# Designing a minibinder against a tick lipocalin

The target was a putative lipocalin from Ixodes ricinus.

Target sequence: MAQNSFIIMFCLFTCIMSDENQLQEKESDPTYEKFQHVEDVIEHQATLYMLYRTYTTDRNYECQYIQFGSKSATDTYPATLRYRIPGKYFMERKEVTVTLTKTAYTKPQDGRPKQRTAPNALVYTKVDEDEEDDESIKGSHTYPLIYADPDICAVMRDSTRDGGFGCEMYVSSSSTQPSDVCKTVYAGSCGNVKNNVWDTGCDQALEDADDIVWDE

Starting binder sequence: MELDPKEQEILKNYLESVEKIISSFLEKSKGGSEKAVKKLKELLEKLFKLYQYDLEKYREEKREREQ

Computed backbone of the complex, before any changes:
């Protein structure tokens, strides 16, 4: 009898605490720390597909995904950024080093500043220093994890977009949909804008012609 | 039948990609083994599906602009 009343009260409390006209910065709130261990995402999902995001880019690259290699050093992963130039049939690639880092909280816990015990954010560094920086793929700034279901989906922040509230929704495979919680977090932290990046046509895009193995 | 300039671009990109795949096949497959021919067919099918997807996506966008 009392369980249903508690569940209803808890749901109403959650709705009241959430301002539907203001976006939440969960990545700066220690309450959400356990959902922000970004290394768990990488270790469970060696490939992350960008399903949609709040923003657009000048070059409008499509079909973006990240392939993580084996950890190369403390908090350091080699990775390949893959993407499609609109209208092209072979995927591009960019080799990067991904560094895991900790971002600060802006809200104290129990009246004290809290520090992270595990990395929550990604920093991308191009491997080839002669390549031009390309903000249409990844900027050189820090991307905090807002929330992840480690085996399914992840919501990442890009604070250089949309007045500080830019976001990216990642999924673990090209056929995976975000969980209901990932969708709810995106709506509450990022808003309702979804610019598709990975779409059904992306499954037909090809690797570089030089990567084709004809025999075997 | 007349393709608009954007549809012509989509077709051109498709044909250039087909040429690239066939050239790679002829240079690298060493006589067109059964496995290599099967792979070629799979890749050409994927290219055509992506062409159809790009073309339909453009045509949908065009229809929406004209409404």

Every structure and effect on binding was computed rather than measured, reflecting how a predictive model judged the interface.

## Trial 1

Binder leucine 50, on helix 2, was changed to phenylalanine. The leucine had nestled among target Arg84, Tyr89, Gly201, Gln204 and Ala205. Predicted affinity stayed level, so the starting design was retained. The ring touched the same residues, suggesting room for a larger hydrophobic group but no reward for it.

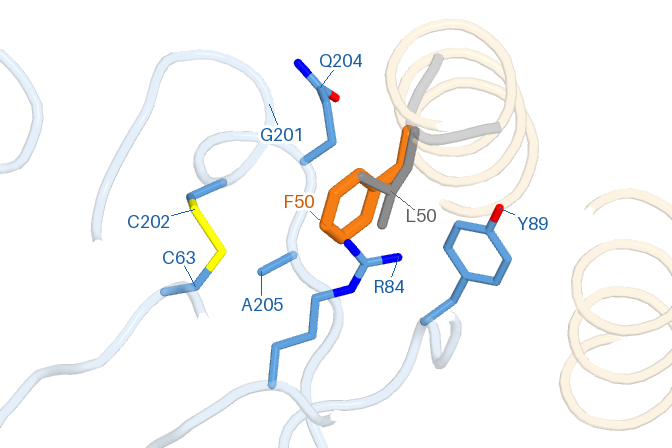
Leucine 50 (gray) to phenylalanine (orange), with target residues in blue, including Arg84, Tyr89 and Gln204. Only one of the repeated predictions is pictured each time, with dashes for its possible hydrogen bonds; the text follows the consensus of the predictions, so the two can differ.

## Trial 2

Two binder changes came together: lysine 30 to glutamine in the loop, and lysine 49 to tyrosine on helix 2. The lysines had respectively grazed target Asp215 and rested against target Gln204. Computed affinity worsened, and both changes were dropped. The glutamine's backbone hydrogen-bonded to Asp215 and the tyrosine still met Gln204, but salt bridges to target Asp210 and Glu62 disappeared. This trial could not separate the two effects.

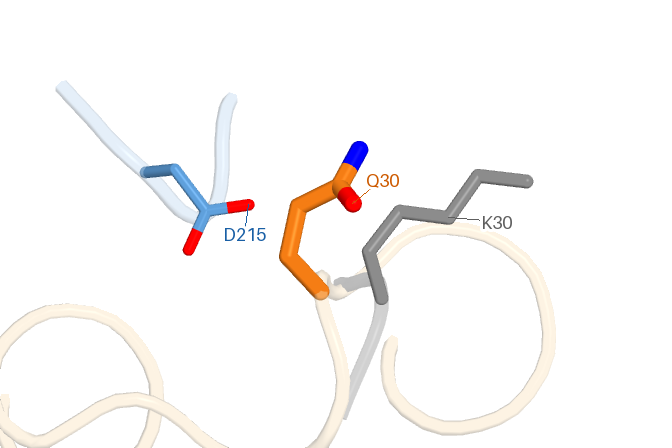
Lysine 30 to glutamine, beside target Asp215.

## Trial 3

On binder helix 2, leucine 43, which lay against target Ile212 and Trp214, was changed to asparagine. Binding afterward was predicted to be weaker, so leucine stayed. The asparagine only brushed target Leu206 and Ile212; a short, polar amide probably covered this greasy surface poorly.

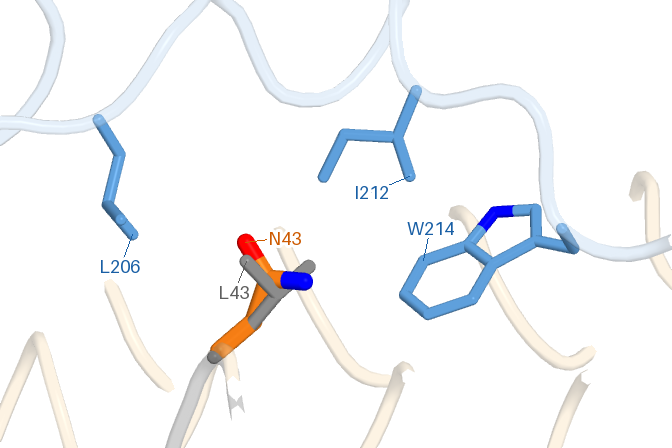
Leucine 43 to asparagine, with target Leu206, Ile212 and Trp214.

## Trial 4

The binder's loop lysine 30, in marginal contact with target Asp215, was changed to glycine. All told, the variant was expected to bind no differently and was not kept. Glycine made no lasting contact, suggesting that the lysine side chain had contributed little.

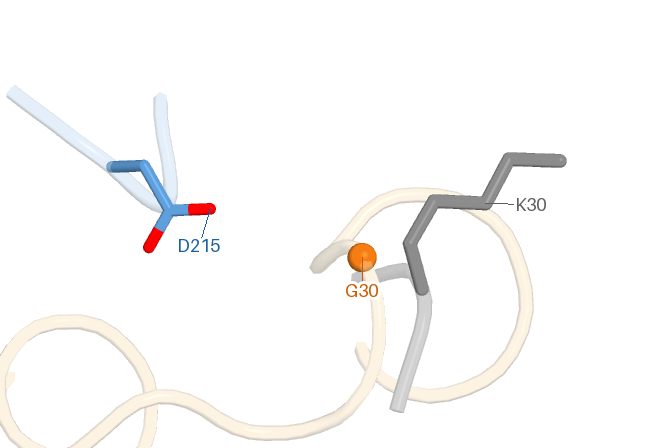
Lysine 30 to glycine, with target Asp215.

## Trial 5

Binder leucine 40, which leaned on target Trp214 from helix 2, was changed to methionine. Modelled affinity matched that of the best design so far, which remained in place. Methionine also touched Trp214, apparently an equivalent nonpolar partner for the indole ring.

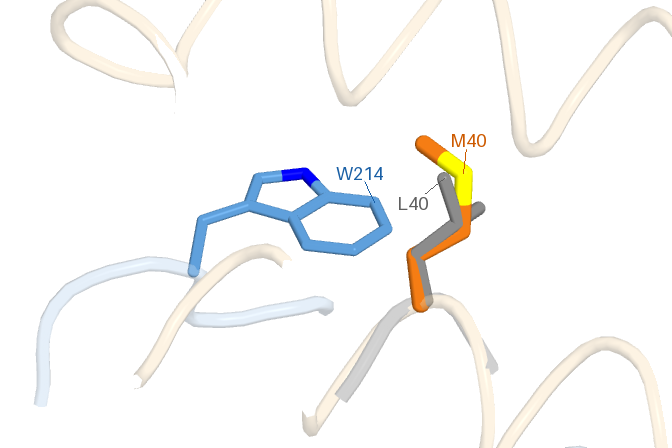
Leucine 40 to methionine, beside target Trp214.

## Trial 6

Binder leucine 43, the neighbor of target Ile212 and Trp214, was changed to lysine. The prediction judged this inconsequential, and leucine stayed. Lysine retained the Ile212 contact and formed a salt bridge with target Glu207. Unlike asparagine, it has a long hydrocarbon stem, which may have replaced some of leucine's packing while its charged tip found a partner.

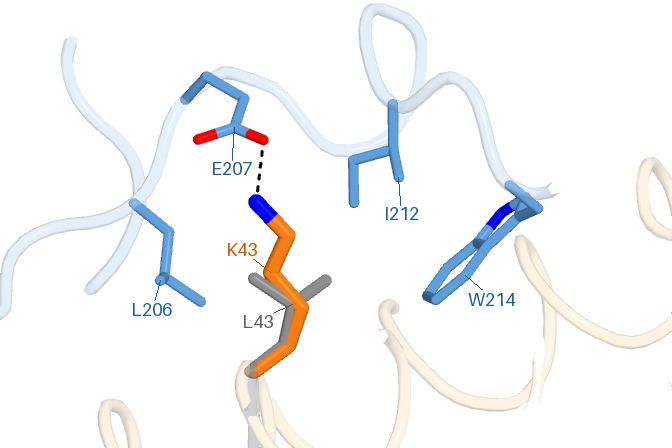
Leucine 43 to lysine, with target Leu206, Glu207, Ile212 and Trp214.

## Trial 7

Binder lysine 57, which formed a salt bridge from helix 2 to target Glu62, was changed to isoleucine. The result was a loss of predicted affinity, and the change was discarded. Isoleucine found no stable partner, and new contacts with target Lys88 elsewhere did not compensate. This acidic region probably favored a long, positive side chain.

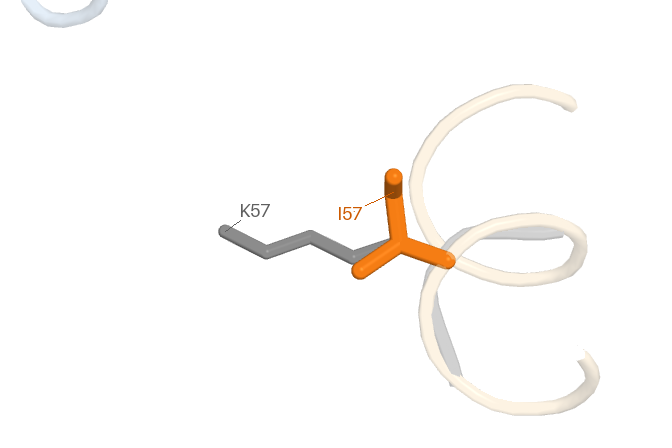
Lysine 57 to isoleucine, with the earlier binder overlaid on the new pose and no target residue near enough to draw.

## Trial 8

Aspartate 54 on binder helix 2, paired with target Arg84, was changed to glutamate. Computed affinity was maintained, and the starting design stood. The salt bridge survived, but the longer acid lay near target Glu62, where repulsion may have cancelled any benefit.

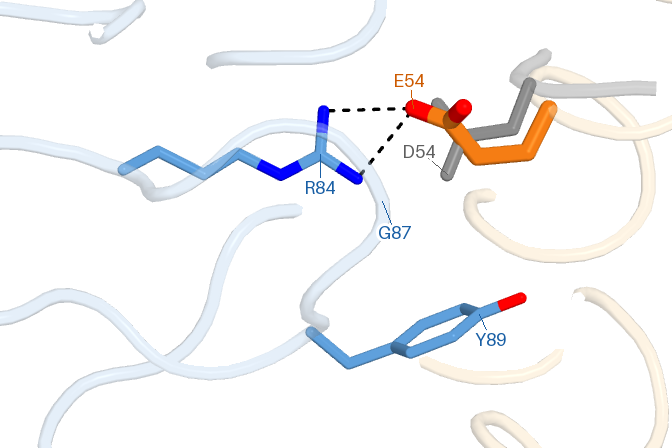
Aspartate 54 to glutamate, with target Arg84, Gly87 and Tyr89.

## Trial 9

The binder change of lysine 49 to tyrosine was tried alone, replacing a residue that touched target Gln204. Predicted binding was reduced, so lysine stayed. The tyrosine made no consistent contact, and the salt bridge from binder Lys57 to target Glu62 vanished again. A rigid ring may have suited this site less than a flexible chain, which could also account for trial 2.

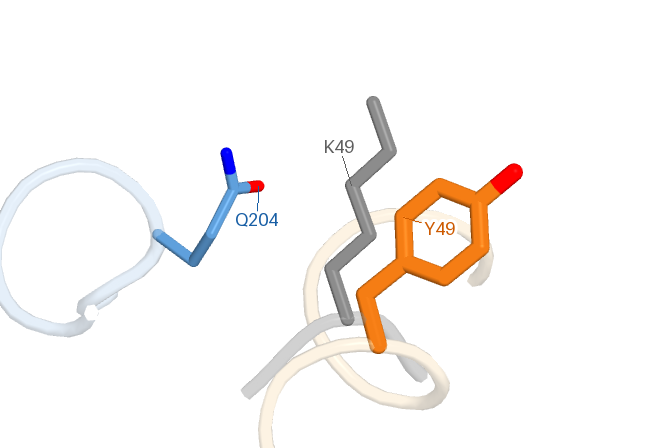
Lysine 49 to tyrosine, with target Gln204.

## Trial 10

On binder helix 1, serine 17, which sat against target Tyr89, was changed to alanine. Overall, the variant was predicted to bind more strongly and became the best design so far. Alanine kept the Tyr89 contact, while binder Leu43 reached target Leu206 and a salt bridge to target Asp210 was lost. A methyl group probably suited the aromatic surface better than a hydroxyl, which is costly to bury unpaired.

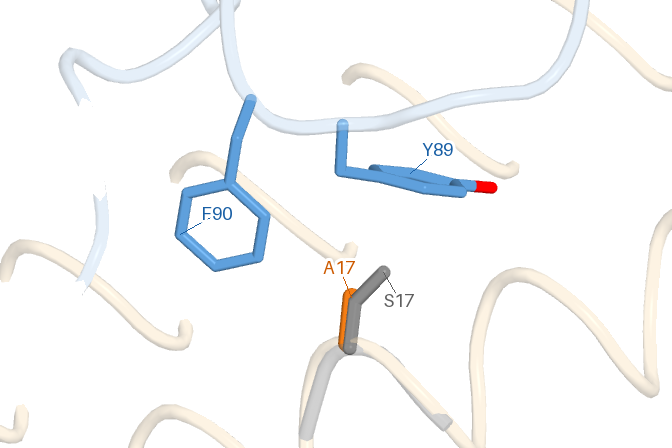
Serine 17 to alanine, with target Tyr89 and Phe90.

## Trial 11

The Ala17 binder received two helix 2 changes, lysine 46 to tyrosine and leucine 50 to glutamine. The lysine had lain along target Gln204 and Leu206, and the leucine had filled the site between target Tyr89 and Ala205. Modelled affinity fell far below that of the best design so far, and neither change was kept. The tyrosine hydrogen-bonded to the Gln204 backbone but left Leu206, while the glutamine touched only Tyr89. Lost hydrophobic packing was a likely cause, though each change's share was unknown.

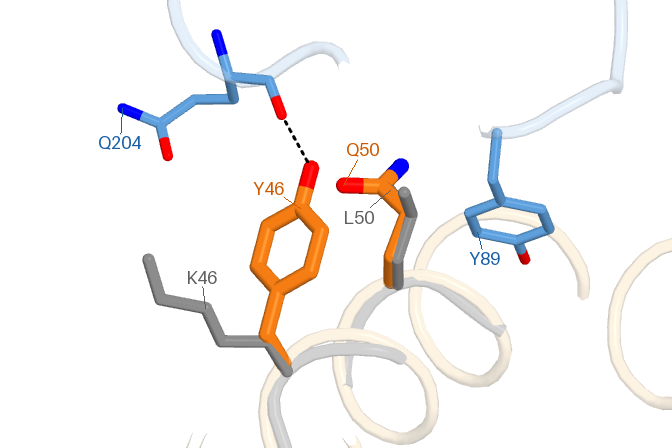
Leucine 50 to glutamine and lysine 46 to tyrosine, with target Tyr89 and Gln204 and the earlier binder overlaid on the new pose.

## Trial 12

Binder leucine 50, surrounded by target Arg84, Tyr89, Gly201, Gln204 and Ala205, was changed to isoleucine. The computed verdict was strongly detrimental, and leucine stayed. Isoleucine held only Tyr89 and Gln204. Since phenylalanine had been tolerated, shape probably mattered: isoleucine branches next to the backbone and may not have reached as far into the site.

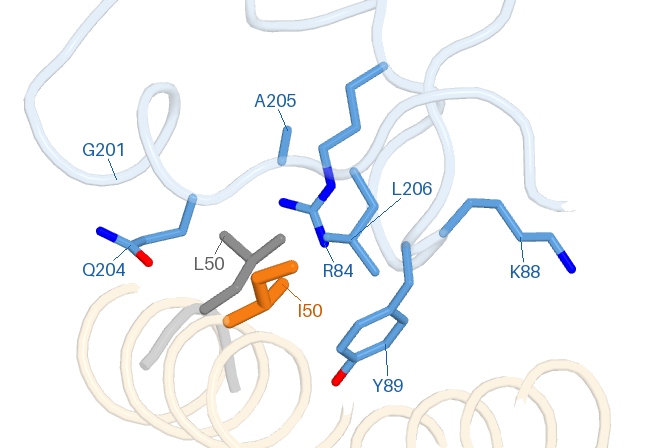
Leucine 50 to isoleucine, with target residues including Arg84, Tyr89, Gln204 and Ala205.

## Trial 13

Binder lysine 46, lying along target Gln204 and Leu206, was changed to phenylalanine. This gave a large loss of predicted affinity and was rejected. The ring touched both residues, but binder Ile21, Leu43 and Leu47 all lost contact with target Leu206. Its bulk may have displaced neighboring packing, as tyrosine's may have in trial 11.

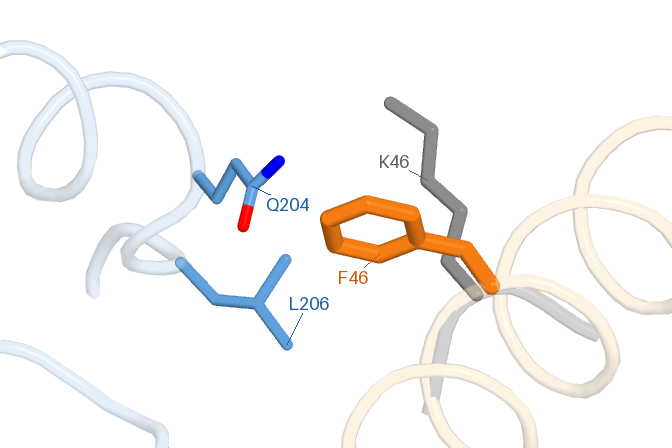
Lysine 46 to phenylalanine, with target Gln204 and Leu206 and the earlier binder overlaid on the new pose.

## Trial 14

Binder lysine 57, which now only skimmed target Glu62 and Asp199, was changed to glutamine. Computed affinity worsened sharply, so lysine stayed. Glutamine made no persistent contact, and packing against target Leu206 and Gln204 thinned elsewhere. As with isoleucine, losing positive charge near acidic residues probably hurt, although the lysine's faint contacts did not explain so large an effect.

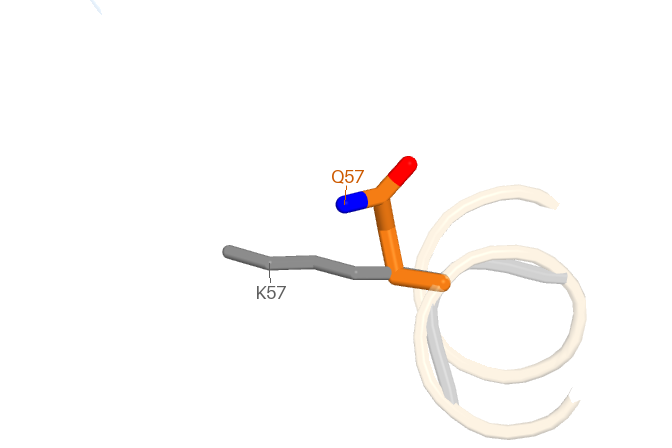
Lysine 57 to glutamine, with the earlier binder overlaid on the new pose and no target residue near enough to draw.

## Trial 15

The binder changes were lysine 20 to tyrosine on helix 1 and tyrosine 53 to phenylalanine on helix 2. Lys20 had touched target Phe90; Tyr53 had rested on target Asp199 and Gly201, hydrogen-bonding to the former. Predicted binding improved, and both changes were carried forward alongside Ala17. Tyr20 met Phe90 and target Ala209, hydrogen-bonding to the latter's backbone, while Phe53 kept its packing without the hydrogen bond. The broader contact at position 20 may have helped, but neither change was tested alone.

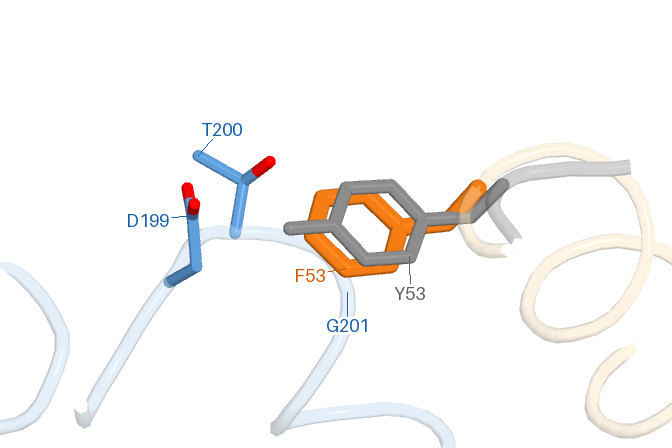
Tyrosine 53 to phenylalanine, with target Asp199, Thr200 and Gly201.

## Trial 16

Leucine 47 on binder helix 2, in contact with target Tyr89 and Leu206, was changed to alanine. On balance, the variant was expected to bind more strongly and became the best design so far. Alanine touched only Tyr89, and binder Asn13 gained contact with target Gly87. A smaller side chain may have let the helices settle better, though the contacts alone did not explain the gain.

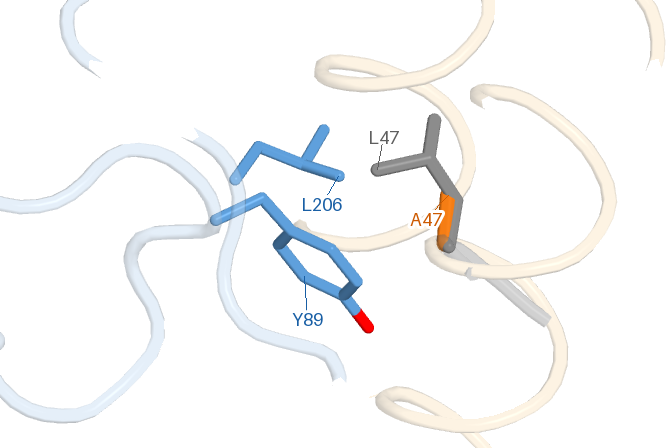
Leucine 47 to alanine, with target Tyr89 and Leu206.

## Trial 17

Aspartate 54 to glutamate was tried again on the updated binder, where the aspartate paired with target Arg84 and already lay near target Glu62. Predicted affinity decreased relative to the best design so far, so aspartate stayed. Glutamate kept both relationships; binder Lys57 gained a salt bridge to target Asp199, but binder Leu50 left target Ala205. The extra length, harmless in trial 8, perhaps fitted the altered interface less well.

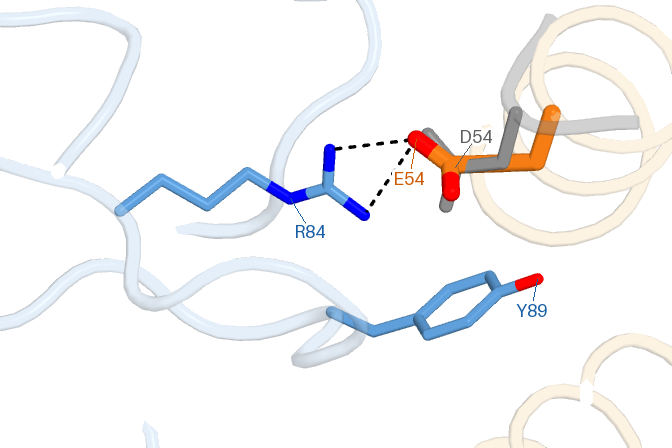
Aspartate 54 to glutamate, with target Arg84 and Tyr89.

## The final design and what the target wanted

The best design overall came from trial 16 and was predicted to bind far better than the start. It combined serine 17 to alanine, lysine 20 to tyrosine, leucine 47 to alanine and tyrosine 53 to phenylalanine.

Final binder sequence: MELDPKEQEILKNYLEAVEYIISSFLEKSKGGSEKAVKKLKELLEKAFKLYQFDLEKYREEKREREQ

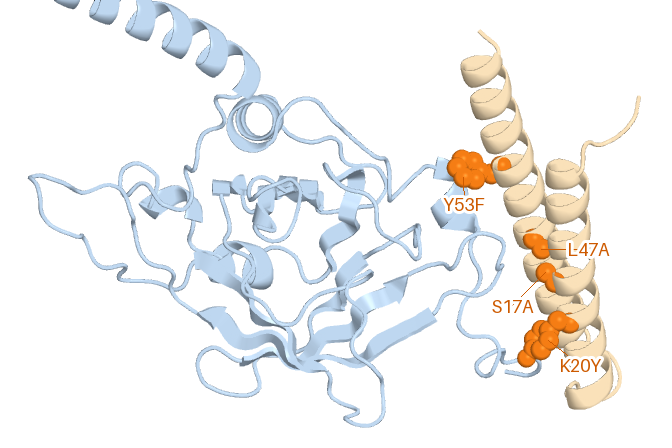
The final complex, with the target pale blue, the binder pale orange and side chains that differ from the start as orange spheres.

In the confidently modelled final interface, the binder gripped two hydrophobic regions. Its positions 14, 17, 20, 21, 47, 50 and 51 covered target Tyr89 and Phe90, while positions 24, 25, 29, 36, 39, 40 and 43 enclosed target Trp214.

On the binder, the predictions favored small alanines at 17 and 47, leucine or phenylalanine at 50, and Tyr20 with Phe53 as a pair. They accepted leucine or methionine at 40 and a long hydrocarbon stretch, from leucine or lysine, at 43. They also favored flexible lysines at 46 and 49, aspartate at 54 opposite target Arg84, and lysine at 57 near target Glu62. They argued against asparagine at 43, aromatic rings at 46 or 49, isoleucine and possibly glutamine at 50, neutral residues at 57 and, in the final design, glutamate at 54.